The target is 8-oxo-dGTP diphosphatase from Lachnospiraceae, or possibly one domain of it.

Target sequence: MKNHKLIDGRLLQTNKKFSALKESQKTKIAEWEYEAYKDCYLKYKKVPDKRRVDEILISVFEKIEAAEIWIPEDEIYKHYQSRHSKLLKRLKKEFSEDFQDENVTE

Starting binder: QEEEKLSREEKERLFRALQKMMRIYLALRSILRESGLEARPRARRSFARMRAEMQAGLDILAQ

Co-folded model of the target and the binder:
Amino acid sequence: MKNHKLIDGRLLQTNKKFSALKESQKTKIAEWEYEAYKDCYLKYKKVPDKRRVDEILISVFEKIEAAEIWIPEDEIYKHYQSRHSKLLKRLKKEFSEDFQDENVTE
Amino acid sequence: QEEEKLSREEKERLFRALQKMMRIYLALRSILRESGLEARPRARRSFARMRAEMQAGLDILAQ
Repeated sequence: MKNHKLIDGRLLQTNKKFSALKESQKTKIAEWEYEAYKDCYLKYKKVPDKRRVDEILISVFEKIEAAEIWIPEDEIYKHYQSRHSKLLKRLKKEFSEDFQDENVTE
Repeated sequence: QEEEKLSREEKERLFRALQKMMRIYLALRSILRESGLEARPRARRSFARMRAEMQAGLDILAQ
């Protein structure tokens, strides 16, 4: 059985792509990514940079496992990285006061 | 009682140490899941403890 590995007692596909997930699973993961991104923003009081990726994605991986969703970790890193501009745009919308206040001192 | 804050240099050193710790945690978690050992109660408790200590370090960094 090529492209499979035994993980937590289940025979799981090692080459599974993010696009192969159910739409409901993709939506959950995208929401968990934003929640972790936002939590990081609130904790450090600055927009998360690339150095925070592991901290952000640790909590996402934990939720993925708890929901019994199978997806290789590399697929989540790639998905997060590809969505960073959307995550930032959403953050700026939710906390617009914090970003508009930067312009008030004029 | 005075609260002592970490200097910028001390925060950077702590951050770099925590980055390594996070990468080791993720690698070990992946290996143990593939071997089936993560399902054992003792292994689960050990990883929960490691996760909590890692979080405590990250909380210090955020001060």

Every structure and every effect on binding described here is a computed prediction, not a measurement.

## Mutant 1: E34→Q

Problem: E34, in the binder's first helix, lies against target K5 and forms a salt bridge with it. What does E34→Q do?

Solution: The predicted effect is negative, so the starting design remains the incumbent, the best design so far. Q34 rests on target I7 instead. Glutamine keeps the shape of glutamate but drops the charge, and the lost salt bridge is the likely cost.

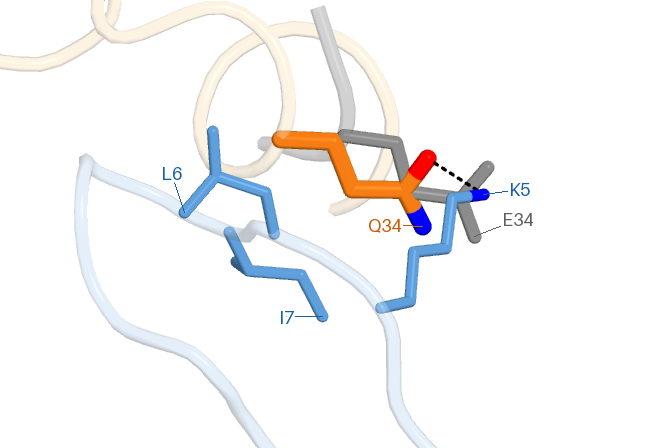
E34→Q near target K5, L6 and I7, with the old side chain gray, the new one orange and target residues blue. Each close-up shows one of several predicted models, with close polar atoms joined by dashes; the description keeps to bonds found in a majority of the models.

## Mutant 2: L26→A

Problem: Binder L26, also in the first helix, sits against target I58 and F61. How does L26→A fare?

Solution: It is expected to hurt badly and is dropped. No reliable bound structure emerges, probably because a methyl group cannot cover this hydrophobic patch.

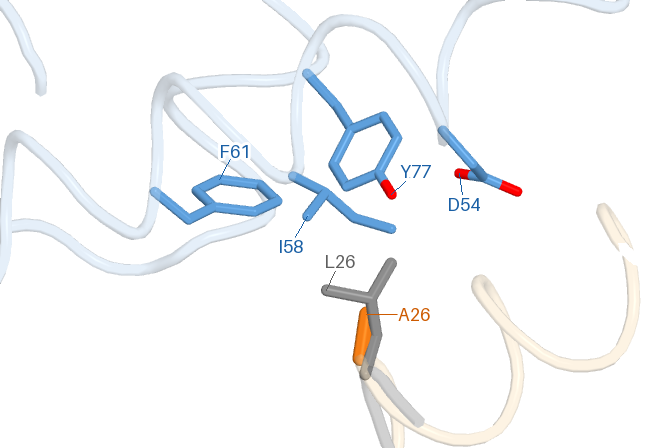
L26→A laid onto the earlier design's pose, with target D54, I58, F61 and Y77.

## Mutant 3: E34→L

Problem: E34→L puts a hydrophobic side chain where the binder pairs with target K5. What follows?

Solution: The incumbent stays, as the predicted effect is negative. L34 reaches target I7 and W70, but binder R33 loses its hold on I7 and its backbone hydrogen bond with target D8. As with glutamine, new packing apparently fails to replace the salt bridge.

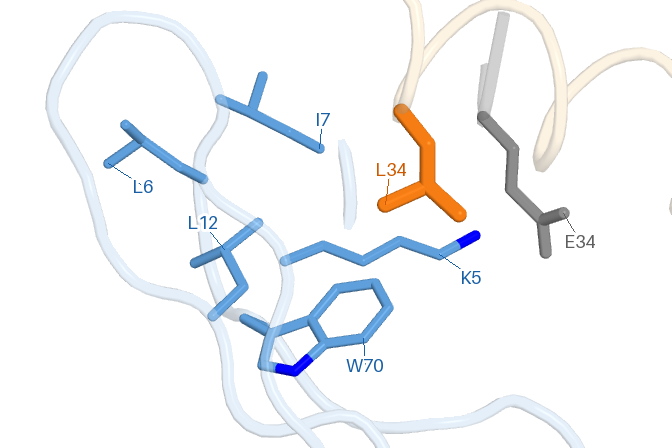
E34→L with target K5, I7, L12 and W70.

## Mutant 4: E38→A

Problem: E38, in the loop between the binder's helices, lies close to target D8 and E65. What comes of E38→A?

Solution: This mutation is expected to help, and the mutant becomes the incumbent. A38 only grazes D8, while binder R23 gains a hydrogen bond to target Y77. The likely benefit is relief of repulsion between neighboring negative charges.

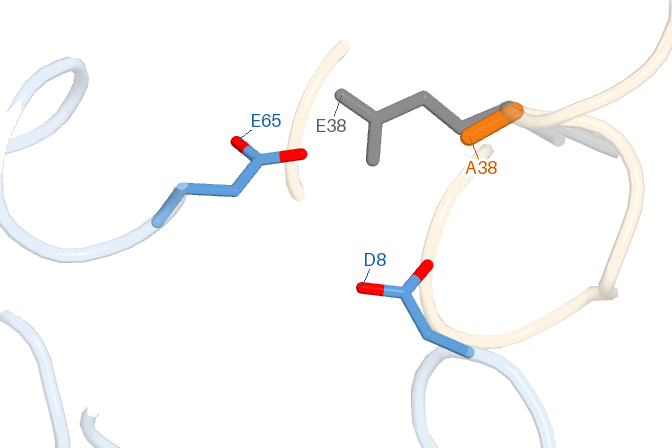
E38→A beside target D8 and E65.

## Mutant 5: A39→G

Problem: The next loop residue, A39, has no lasting contact with the target. Does A39→G matter?

Solution: Its predicted effect is negative, and alanine stays. G39 makes no lasting contact either, but binder R29 and M54 stop resting on target F61 and I58, respectively. Glycine may loosen the loop that positions the helices.

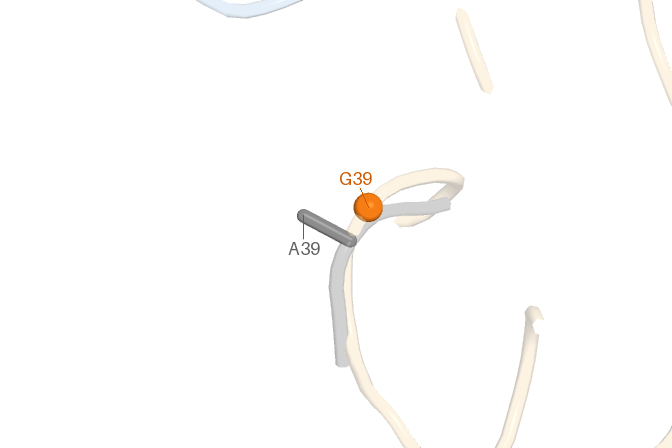
A39→G, with no target residue near enough to draw.

## Mutant 6: F15→Y + Y25→D + R29→V + R51→K

Problem: Binder F15 lies against target R51. Binder Y25 and R51 both touch target I58 and bond with E62, while binder R29 engages target F61, E65 and E73. What happens with F15→Y + Y25→D + R29→V + R51→K?

Solution: The predicted effect is strongly negative, with no dependable pose, and the set is discarded. No single mutation can be blamed, though adding an acid and removing an arginine plausibly suits this acidic surface poorly.

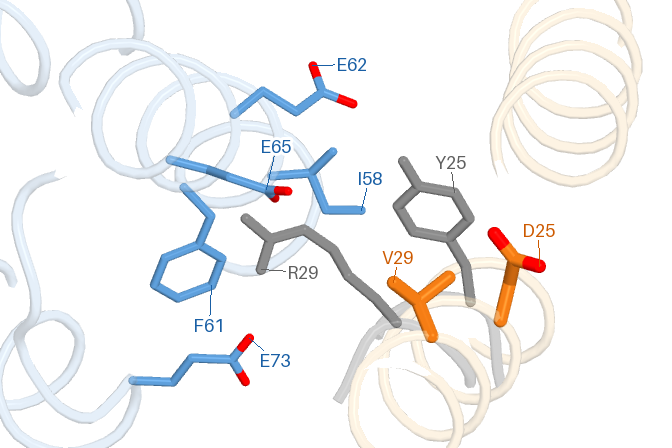
R29→V and Y25→D laid onto the earlier design's pose, with target I58, F61, E62, E65 and E73.

## Mutant 7: L58→Y

Problem: L58, in the binder's second helix, leans on target E55. What does L58→Y change?

Solution: The predicted effect is about neutral, so the incumbent stands. Y58 touches target E55 and I58 and makes a backbone hydrogen bond with target Y44. However, binder Y25 lets go of target I58 and E62, and the gains and losses seem to cancel.

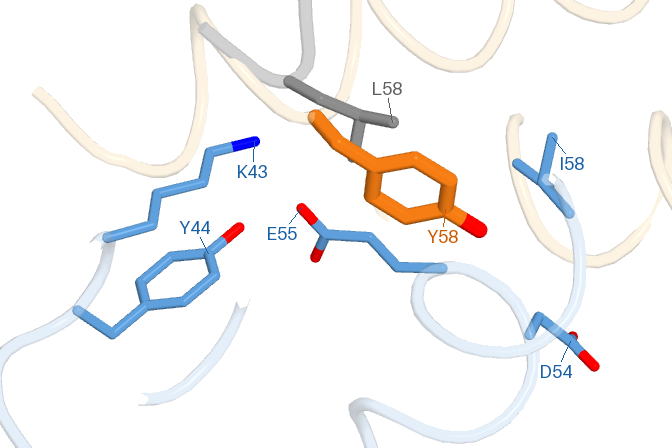
L58→Y with target K43, Y44, E55 and I58.

## Mutant 8: R29→N

Problem: Binder R29 lies on target F61, hydrogen bonds to its backbone and forms salt bridges with target E65 and E73. How does R29→N turn out?

Solution: Expected to hurt severely, it is not kept. The complex no longer has a credible pose. In this arrangement, asparagine is presumably too short, and lacks the charge, to take over from arginine.

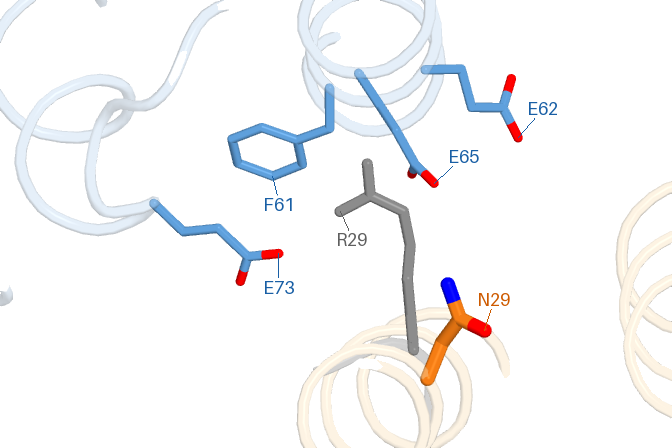
R29→N laid onto the earlier design's pose, with target F61, E62, E65 and E73.

## Mutant 9: E12→L

Problem: Early in the binder's first helix, E12 forms a salt bridge with target R51. What is the effect of E12→L?

Solution: A large negative effect is predicted, and E12 stays. The mutant has no trustworthy placement on the target, suggesting that this charge pair anchors one end of the interface.

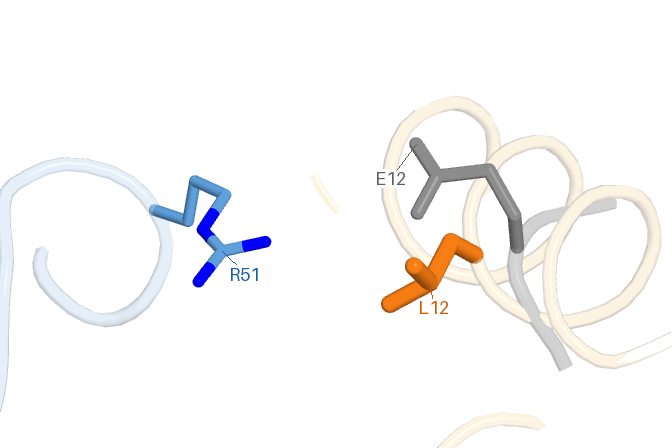
E12→L next to target R51.

## Mutant 10: L58→F

Problem: L58→F places a plain aromatic ring where the binder meets target E55. How does it compare with leucine?

Solution: The mutation is expected to hurt greatly and is set aside. F58 still touches E55, but binder R23 loses target Y77 and binder R29 loses target F61. Since tyrosine is tolerated, its hydroxyl may make a ring acceptable on this polar surface, though the contacts do not settle this.

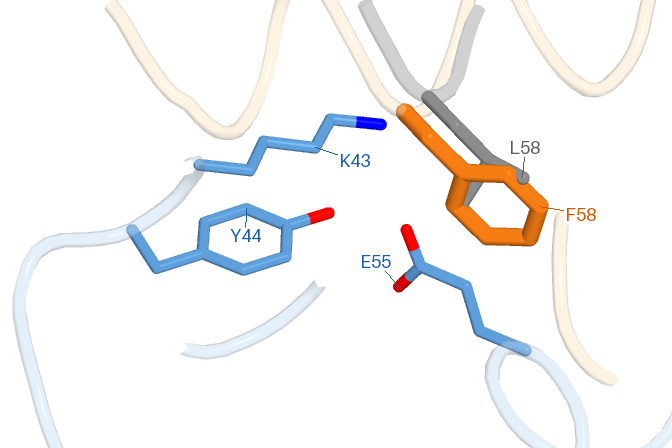
L58→F with target K43, Y44 and E55.

## Mutant 11: L58→S

Problem: L58→S offers target E55 a small, polar side chain in place of leucine. What results?

Solution: The predicted effect is sharply negative, with no convincing complex, and the incumbent is unchanged. A hydroxyl alone does not appear to suffice. The position probably needs bulk, although phenylalanine shows that not any bulk will do.

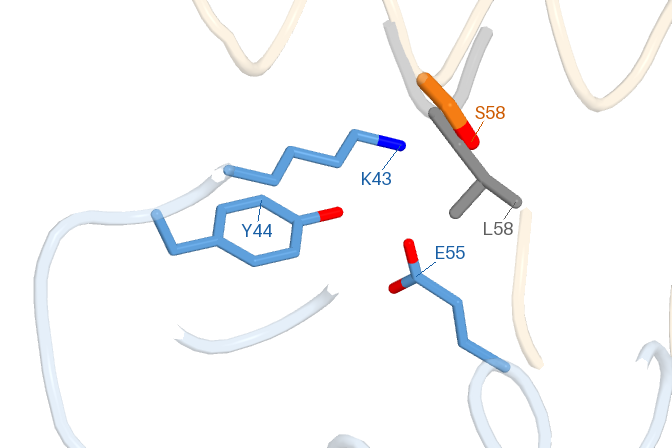
L58→S laid onto the earlier design's pose, with target K43, Y44 and E55.

## Mutant 12: A17→E + R33→H + Q55→K + L58→Y

Problem: Binder A17 has no persistent target contact, and R33 touches target I7, D8 and E65, with a salt bridge to D8. Binder Q55 brushes target K43, and L58 rests on target E55. What does A17→E + R33→H + Q55→K + L58→Y do?

Solution: The predicted effect is positive, and the whole set passes into the new incumbent. The pose shifts. H33 lies on target W70, K55 touches target I58 and pairs with E62, and Y58 covers target E55 and I58. E17 makes no steady contact, while binder L26 gains target E73 and Y77.

L58→Y alone is about neutral, so the gain probably needs at least one of the other mutations, but this mutant cannot say which.

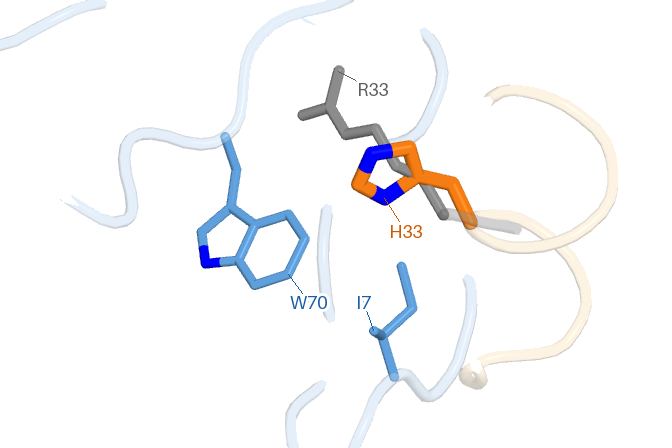
R33→H with target I7 and W70, the old binder laid onto the new pose.

## Mutant 13: R29→N

Problem: In the shifted pose, binder R29 lies against target E73 and forms salt bridges with E65 and E73. What does R29→N do in this setting?

Solution: Here it is expected to help, and the mutant takes over as incumbent. N29 sits on E73 and hydrogen bonds to its backbone. Binder Y25 also bonds to E73, and binder H33 to the backbone of target I71, although binder R51 comes away from target I58 and E62.

The shorter side chain may let the helix settle closer to this part of the target. The contrast with mutant 8 suggests that a mutation's value depends on the pose around it.

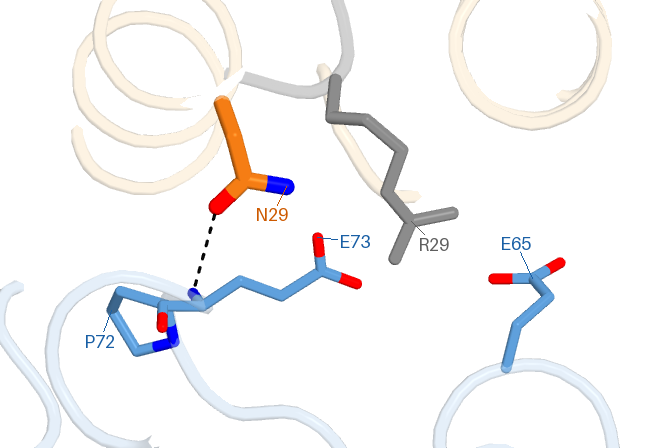
R29→N with target E65, P72 and E73.

## Mutant 14: L26→F

Problem: Binder L26 now nestles among target F61, E73 and Y77. What happens with L26→F?

Solution: Leucine is kept, because the predicted effect is negative. F26 retains those neighbors and adds target D74, so lost contacts do not explain the result. The rigid ring may simply fit less well where leucine already fills the space.

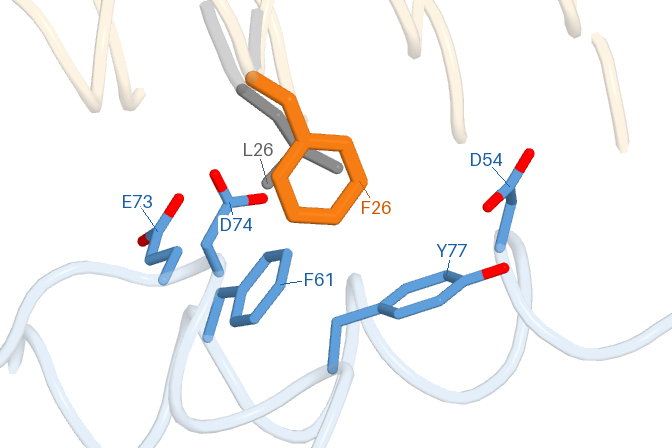
L26→F with target F61, E73, D74 and Y77.

## Mutant 15: H33→R

Problem: Binder H33 lies along target W70, I71 and P72 and hydrogen bonds to the I71 backbone. How does H33→R, restoring the original residue, fare?

Solution: It is expected to hurt a great deal, so H33 remains. R33 keeps only W70, and binder Y25 and N29 lose their hydrogen bonds to target E73. In this design, a ring seems to seat the helix on the target loop better than a long, flexible chain does.

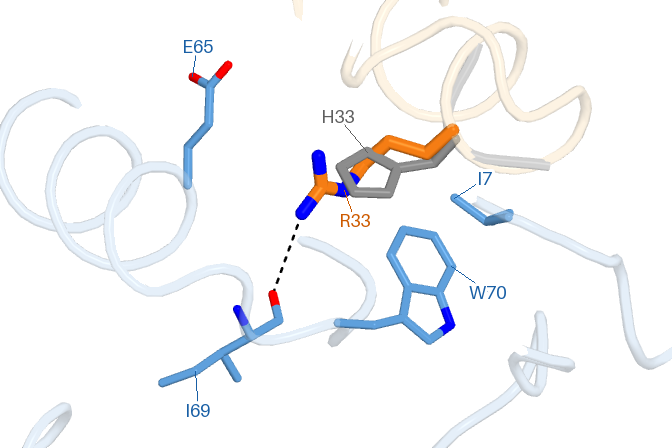
H33→R with target I7, E65, I69 and W70, the old binder laid onto the new pose.

## Mutant 16: M22→R + L26→T + S35→D + A39→L

Problem: Binder M22 touches target D54, I58 and F61, and L26 touches target F61, E73 and Y77. Binder S35 skims target K5 and I7, while A39 rests on target W70. What comes of M22→R + L26→T + S35→D + A39→L?

Solution: The predicted effect is heavily negative, and none is carried forward. R22 pairs with D54 and D35 with K5, and L39 stays on W70. But R22 leaves I58 and F61, and T26 has no stable contact. New salt bridges probably cannot make up for lost hydrophobic packing, though the mutations are not separated here.

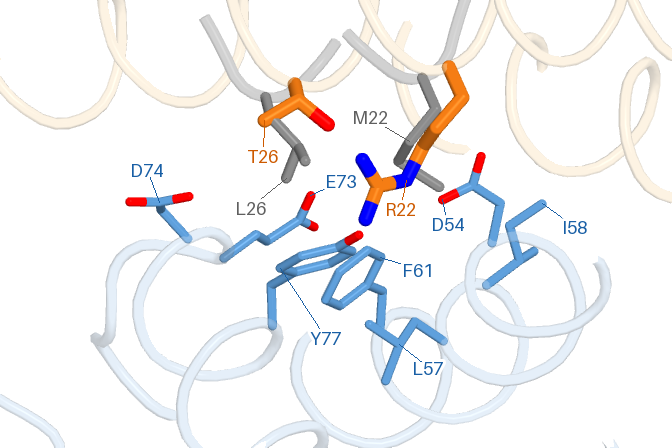
M22→R and L26→T with target D54, I58, F61, E73 and Y77.

## Mutant 17: K55→V

Problem: K55, in the binder's second helix, forms a salt bridge with target E62. What does K55→V do?

Solution: The mutation is expected to hurt substantially, leaving no reliable pose, and lysine stays. This design likely depends on the salt bridge, and valine's branched side chain is also less at home in a helix.

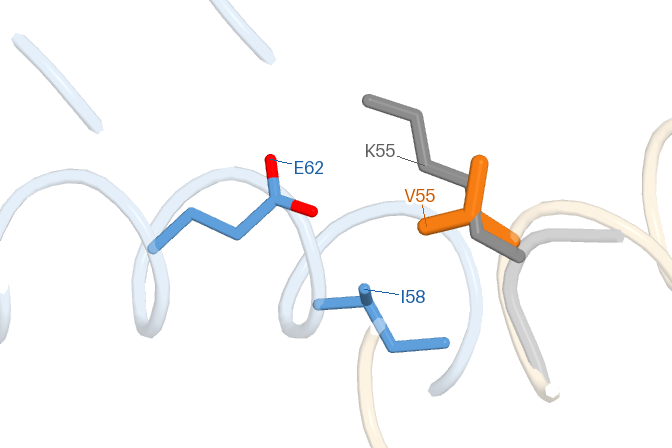
K55→V laid onto the earlier design's pose, with target I58 and E62.

## Mutant 18: H33→Y

Problem: H33→Y changes the binder ring that lies on target W70, I71 and P72. What is the effect?

Solution: Little change is predicted, and the incumbent holds. Y33 keeps the same neighbors and the hydrogen bond to the I71 backbone. Set beside the arginine result, this suggests that the site favors a flat ring able to donate a hydrogen bond.

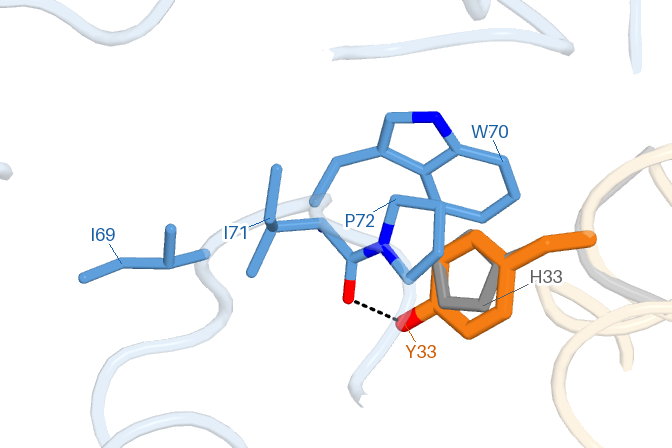
H33→Y with target W70, I71 and P72.

## Mutant 19: E12→Q + M22→F + A39→E + D59→W

Problem: Binder E12 pairs with target R51, and M22 lies on target D54, I58 and F61. Binder A39 touches target W70, and D59 just reaches target K43. How does E12→Q + M22→F + A39→E + D59→W perform?

Solution: The predicted effect is very negative, with no credible bound arrangement, so the set is dropped. Losing the charge on E12 is one suspect, given mutant 9, but any of the mutations could contribute.

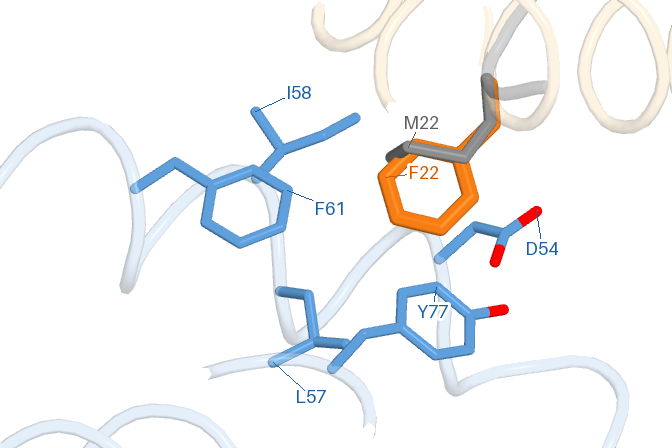
M22→F laid onto the earlier design's pose, with target D54, I58, F61 and Y77.

## What the predictions favor

The best design overall is mutant 13, which carries A17→E + R29→N + R33→H + E38→A + Q55→K + L58→Y. It is predicted to bind far better than the starting design, with a confidently modelled interface.

Final binder: QEEEKLSREEKERLFRELQKMMRIYLALNSILHESGLAARPRARRSFARMRAEMKAGYDILAQ

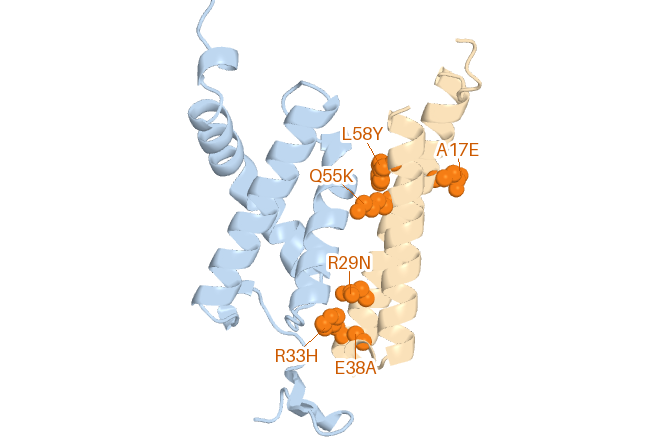
The whole final complex, with the target pale blue, the binder pale orange and side chains that differ from the start as orange spheres.

At the center, the predictions favor hydrophobic cover for target I58, F61 and Y77, shared among binder M22, Y25, L26 and M54. Position 26 does best with leucine, rather than alanine or phenylalanine. At binder position 58, beside target E55 and I58, tyrosine does as well as leucine, while phenylalanine and serine do poorly.

Along target W70 to E73, they favor a hydrogen-bonding ring, histidine or tyrosine, at binder position 33. In this pose, position 29 does better with a short asparagine that bonds to the target backbone than with arginine.

Around the edges, they favor complementary charges: binder E12 for target R51 and binder K55 for target E62, with binder R40 and R44 also pairing with target D8, E65 and E68. Glutamate is preferred at binder position 34, although it was only varied before the pose shifted.

The things to avoid are an acid facing target D8 and E65, glycine at binder position 39, and probably any trade of central packing for extra salt bridges. When the pose moves, a rejected mutation can be worth trying again.